The target was a DUF5615 domain-containing protein from Ginsengibacter hankyongi. Its site combined a helical face with neighboring strands and loops, and offered a hydrophobic patch alongside several lysines and arginines.

Target sequence: MIMQTFTIVIDVGVGRVIEEWLSQQGYNIIAISKVNPEMTDYDIIQMANKEDAIIITMDKDFGELVFKTHLPHKGILLLRLDDAVSEEKLSAIQNILPDYLAQIQNHFSVYQNGKLRIRNYTNE

Starting nanobody (VHH): QVQLVESGGGLVQAGGSLRLSCAASGRTSDIKTMGWFRQAPGKERESVAAIGWSDDFTHYADSVKGRFTISRDNSKNTVYLQMNSLKPEDTAVYYCAATNIDFDFDPEDFDYWGQGTQVTVSS

All structures and outcomes here are a model's predictions, plausible but never checked by experiment. Numbering is sequential along each chain, with no antibody scheme applied.

The nanobody approached through CDR2 and CDR3. Each trial mutated the reference, meaning the best design so far, and was judged against it.

## Trial 1: Positions 54 and 103

The mutations were Ser54 to Gly and Phe103 to Tyr. In CDR2, Ser54 grazed target Lys60, while Phe103 in CDR3 nestled among target Lys60, Gly63, Glu64, Phe67, Leu78 and Phe108. The calculation disfavored the pair. Tyrosine hydrogen-bonded to the backbone of target Lys60 and Glu64, but binder Phe105 lost target Phe67 and Arg119, suggesting a disturbed loop.

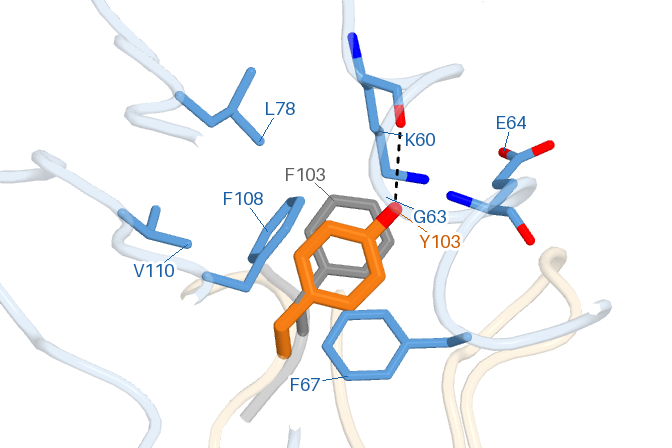
Phe103 to Tyr, old side chain gray and new orange, with target Lys60, Glu64 and Phe67 in blue. In every panel, a dashed line is a polar contact in that particular model; the discussion ignores those that don't recur across predictions.

## Trial 2: Positions 58 and 103

Thr58 to Leu, at a CDR2 position brushing target Phe67, accompanied Phe103 to Trp in the hydrophobic pocket. This was strongly disfavored, and no reliable pose emerged. The indole may have been too large, though its effect was not isolated.

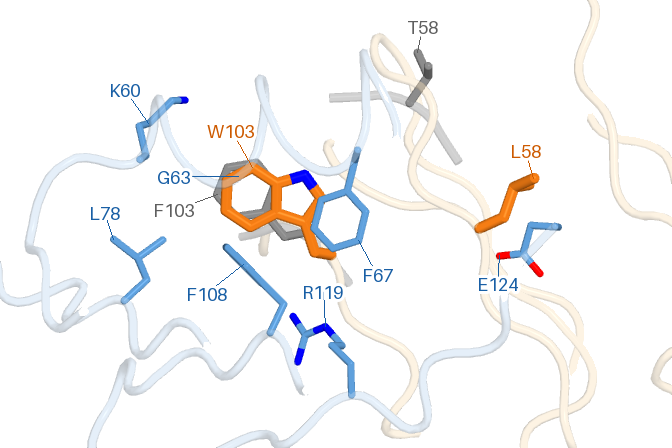
Phe103 to Trp and Thr58 to Leu, with target Phe67, Leu78 and Phe108.

## Trial 3: Position 103

Phe103 to Tyr alone added a hydroxyl to the ring lying against target Phe67, Leu78 and Phe108. It was disfavored by the calculation. The hydrogen bonds to the target helix reappeared, but binder Asn100 lost its backbone hydrogen bond to target Asn113, and binder Asp102 its packing against target Gln112. Accommodating a polar group here probably cost more than the new bonds repaid.

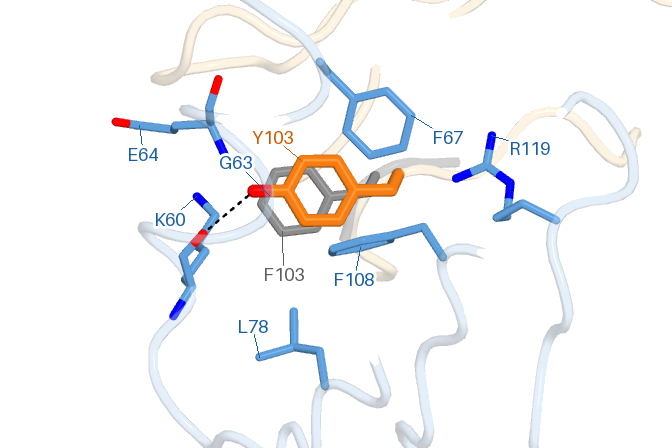
Phe103 to Tyr among target Lys60, Glu64, Leu78 and Phe108.

## Trial 4: Positions 56 and 103

Asp56 to Arg reversed a CDR2 charge near target Glu64, and Phe103 to Arg replaced the pocket's ring. The calculation heavily disfavored this variant and could not place it confidently. Burying a charge among hydrophobic residues likely outweighed any relief of repulsion.

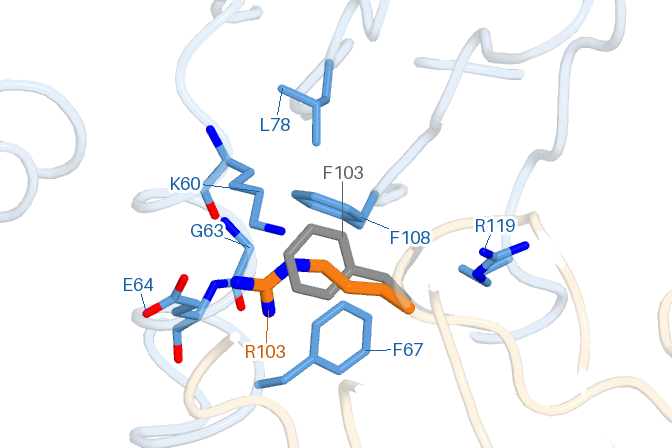
Phe103 to Arg, laid onto the reference pose, with target Phe67, Leu78 and Phe108.

## Trial 5: Positions 55 and 109

Asp55 to Glu in CDR2 and Asp109 to Glu in CDR3 lengthened acids paired with target Lys60 and Arg117, respectively. The result was disfavored. Both salt bridges survived and Glu109 also reached target Lys115, but binder Asp102 lost its bridge to target Lys60. The geometry around that lysine seemed to matter more than added ion pairs.

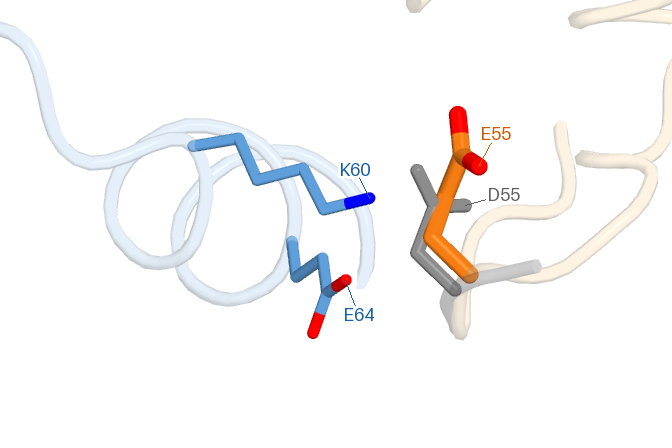
Asp55 to Glu beside target Lys60 and Glu64.

## Trial 6: Position 55

Asp55 to Asn neutralized a side chain that bridged to target Lys60 but sat near the like-charged target Glu64. The calculation disfavored it. Asparagine still rested against Glu64, but neither it nor binder Asp102 paired with the lysine. The attraction was apparently worth the nearby repulsion.

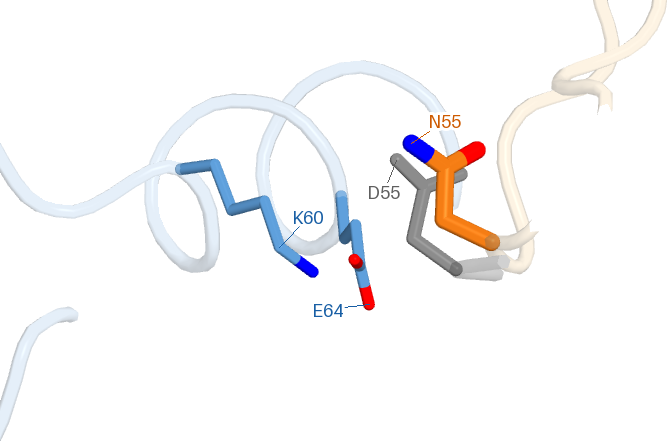
Asp55 to Asn with target Lys60 and Glu64.

## Trial 7: Position 58

Thr58 to Phe enlarged a residue that only skimmed target Phe67. The calculation was essentially indifferent, so the reference stayed. The ring found no lasting partner, suggesting that this peripheral position had room for bulk but little use for it.

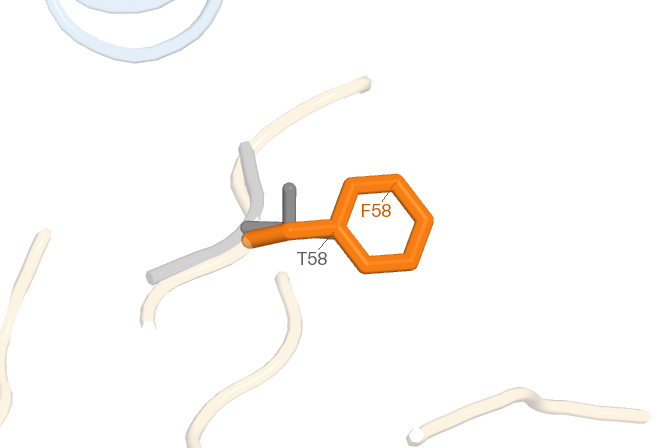
Thr58 to Phe, with no target residue close enough to draw.

## Trial 8: Positions 54 and 105

Ser54 to Arg, at the fringe of target Lys60, came with Phe105 to Ile, replacing a CDR3 ring that lay against target Phe67, Arg119 and Tyr121. Together they were disfavored. Neither new residue held a contact. Lost packing could be responsible, as could a positive charge near the lysine.

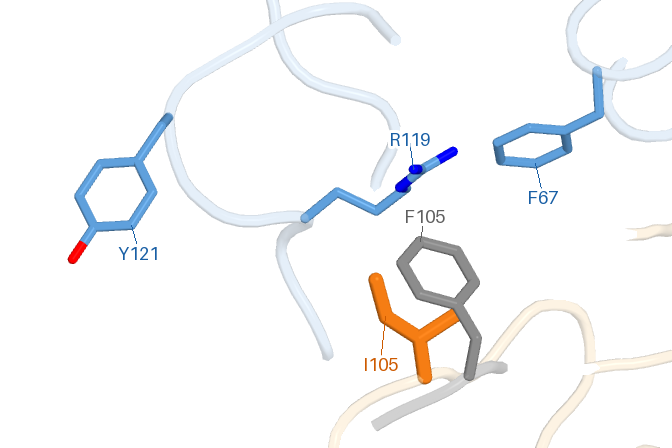
Phe105 to Ile with target Phe67, Arg119 and Tyr121.

## Trial 9: Positions 103 and 109

Phe103 to Leu shrank the pocket residue, and Asp109 to Ser removed the acid paired with target Arg117. The calculation disfavored the combination. Leucine no longer reached target Leu78 or Glu64, and serine offered the arginine a hydrogen bond in place of a salt bridge. Either loss might explain the result.

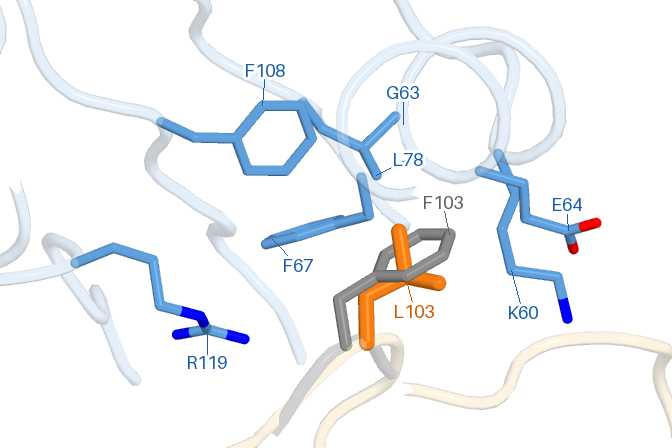
Phe103 to Leu with target Phe67, Leu78 and Phe108.

## Trial 10: Positions 101 and 104

Ile101 to Met and Asp104 to Met both lay in CDR3. The isoleucine had made glancing contact with target Gln112, Asn113 and Arg119, while the aspartate formed a salt bridge with that arginine. Favored by the calculation, this design became the reference.

Both methionines settled against target Val110 and Arg117, and Met101 also met target Gln112 and Lys115. Flexible, nonpolar chains probably suited the valine and the aliphatic stems of the basic residues well enough to offset the lost bridge. Neither mutation was tested alone.

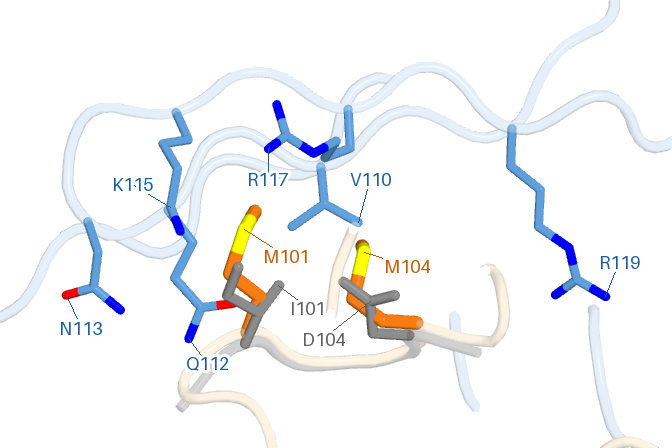
Ile101 to Met and Asp104 to Met with target Val110, Gln112, Lys115 and Arg117.

## Trial 11: Positions 54 and 59

Ser54 to Met and His59 to Arg changed CDR2 residues just within reach of target Lys60 and Arg119, respectively. The pair was neither favored nor disfavored, and was not kept. Methionine made no stable contact and arginine only grazed target Phe67 and Asn120, so presumably little was at stake.

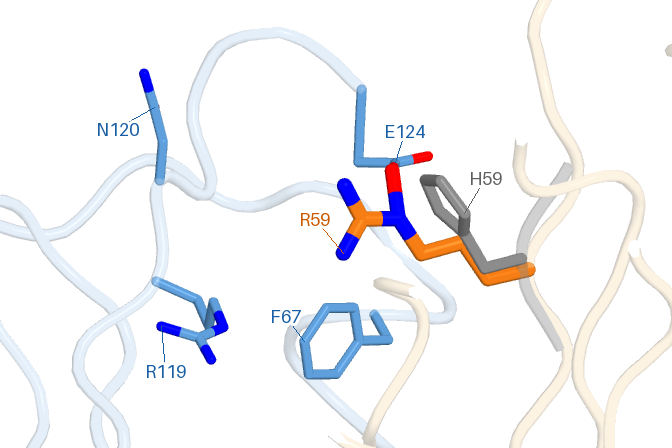
His59 to Arg with target Phe67, Arg119 and Asn120.

## Trial 12: Positions 55 and 103

Asp55 to Thr removed a charge partner of target Lys60, while Phe103 to Tyr altered the ring in the adjoining pocket. The calculation strongly disfavored them, leaving no trustworthy pose. Both positions had already proved sensitive, and the penalties may have compounded.

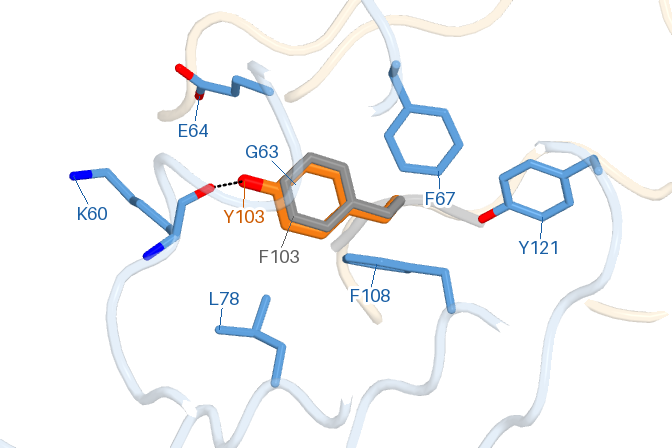
Phe103 to Tyr with target Lys60, Phe67 and Tyr121.

## Trial 13: Positions 100 and 102

The mutations were Asn100 to Thr and Asp102 to Thr, both in CDR3. Asn100 had a backbone hydrogen bond to target Asn113; Asp102 bridged target Lys60 and Arg80 and hydrogen-bonded to target Gln112. This variant was sharply disfavored, and its placement was uncertain. Dismantling the aspartate's network is the likelier cause, though the other mutation may have contributed.

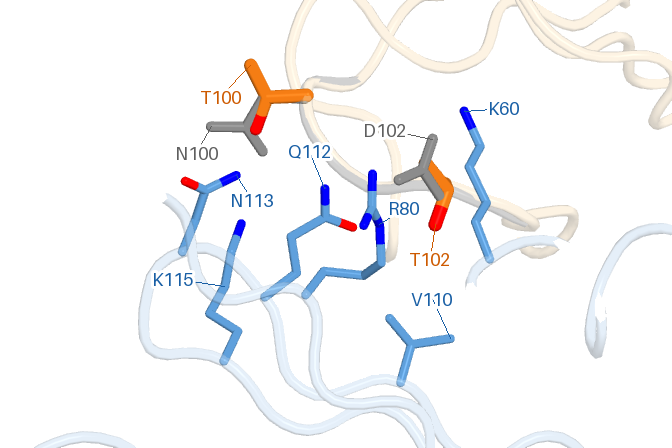
Asn100 to Thr and Asp102 to Thr, laid onto the reference pose, with target Lys60, Arg80, Gln112 and Asn113.

## Trial 14: Position 105

Phe105 to Met replaced a ring that by now only brushed target Arg119. The calculation showed no real preference, and phenylalanine stayed. Methionine lay against target Phe67 and Arg119, which suggests that packing here added little to this reference.

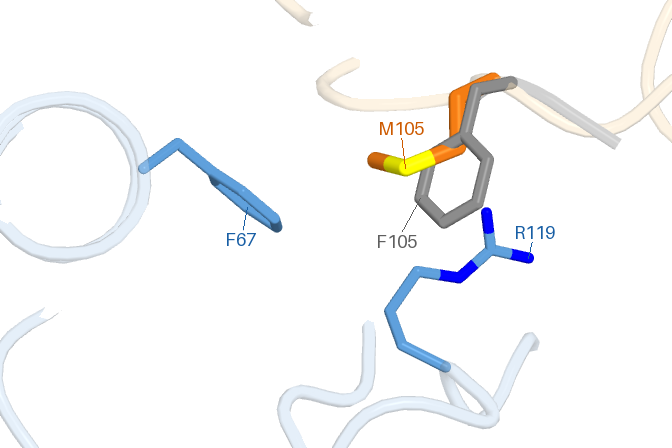
Phe105 to Met beside target Phe67 and Arg119.

## Trial 15: Positions 56 and 109

Asp56 to Asn neutralized the acid near target Glu64, and Asp109 to Lys reversed the charge paired with target Arg117. The calculation disfavored this by a wide margin and gave no dependable pose. A lysine facing the basic strand was probably repelled, although the two effects cannot be separated.

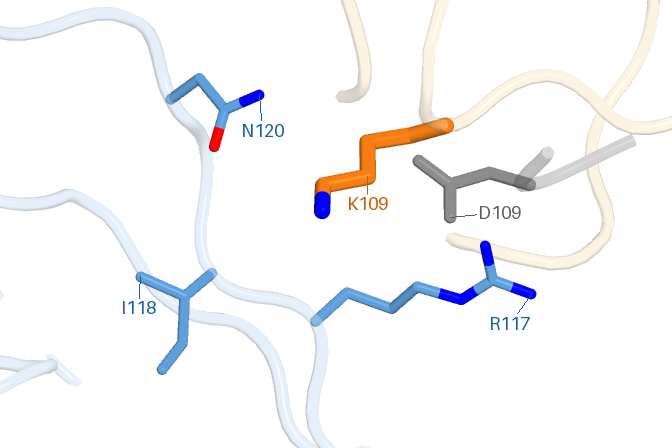
Asp109 to Lys with target Arg117, Ile118 and Asn120.

## Trial 16: Positions 102 and 103

Asp102 to Asn removed the charge linking target Lys60 and Arg80, and Phe103 to Tyr changed its neighbor in the pocket. The pair was heavily disfavored, with no convincing arrangement of the complex. Tyrosine alone had cost less in the starting design, hinting that the carboxylate mattered as well.

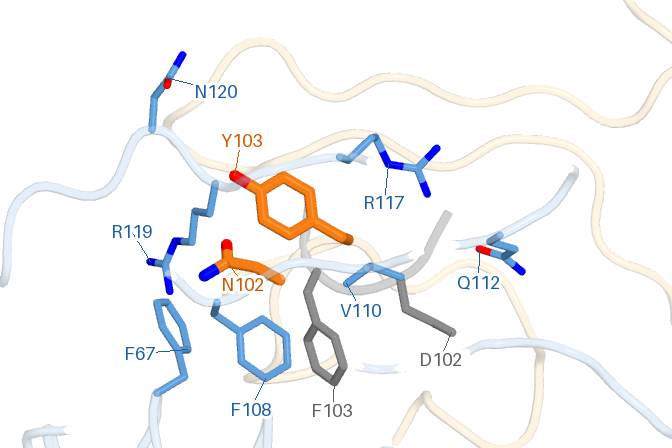
Asp102 to Asn and Phe103 to Tyr with target Phe67, Phe108 and Gln112.

## Trial 17: Positions 100 and 106

Asn100 to Asp put a charge on the residue touching target Asn113, while Asp106 to Ile removed one from a CDR3 position with no steady partner. The calculation favored the pair, and both entered the reference. Asp100 kept the existing contacts and added a salt bridge to target Lys115, while Ile106 leaned against target Arg119. The gain could reflect charge pairing without a change of shape, new nonpolar packing, or both.

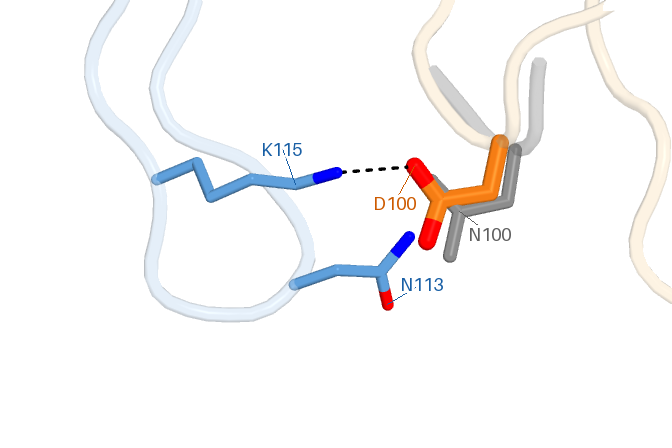
Asn100 to Asp with target Asn113 and Lys115.

## Trial 18: Position 110

Phe110 to Tyr added a hydroxyl to a CDR3 residue with no persistent target contact. It was favored by the calculation and kept. Tyrosine made no steady contact either, so the interface contacts do not explain the gain.

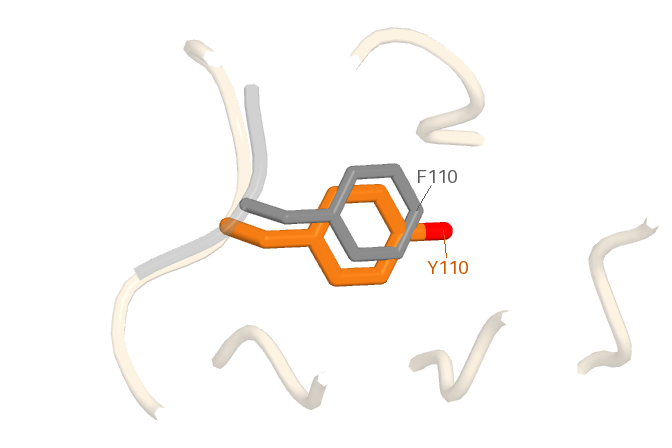
Phe110 to Tyr, with no target residue near enough to show.

## What the target wants

The best design came from trial 18 and was strongly favored over the start, with a confidently predicted interface. It carried Asn100 to Asp, Ile101 to Met, Asp104 to Met, Asp106 to Ile and Phe110 to Tyr.

Final sequence: QVQLVESGGGLVQAGGSLRLSCAASGRTSDIKTMGWFRQAPGKERESVAAIGWSDDFTHYADSVKGRFTISRDNSKNTVYLQMNSLKPEDTAVYYCAATDMDFMFIPEDYDYWGQGTQVTVSS

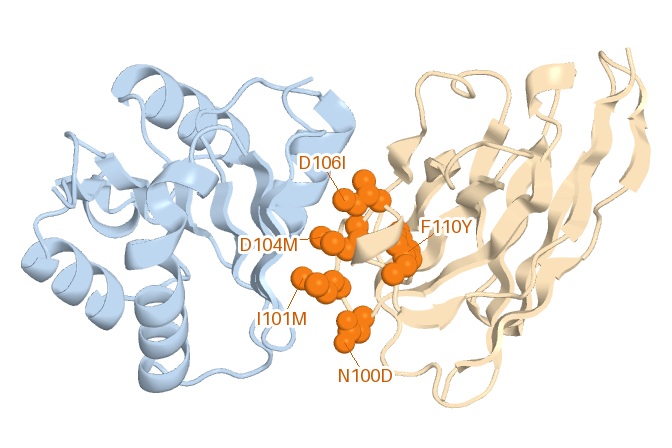
The final complex, with the target pale blue, the binder pale orange and the mutated side chains as orange spheres.

The predictions favored a CDR3 that covered the hydrophobic surface and set acids against the surrounding positive charges. At its center, binder Phe103 fitted against target Phe67, Leu78 and Phe108. Binder Asp102 paired with target Lys60 and Arg80, and Asp55 of CDR2 shared the lysine. Along the strands, the preferred binder had nonpolar Met101, Met104 and Ile106, with Asp100 facing target Lys115 and Asp109 facing target Arg117 and Arg119. Tyrosine was preferred at binder position 110 for reasons that remained unclear.

The predictions argued against larger, smaller or more polar replacements for binder Phe103, and against changing the short acids at binder positions 55, 102 and 109, though much of that evidence came from paired mutations. The substitutions tried at binder positions 54, 58 and 59 brought no predicted benefit.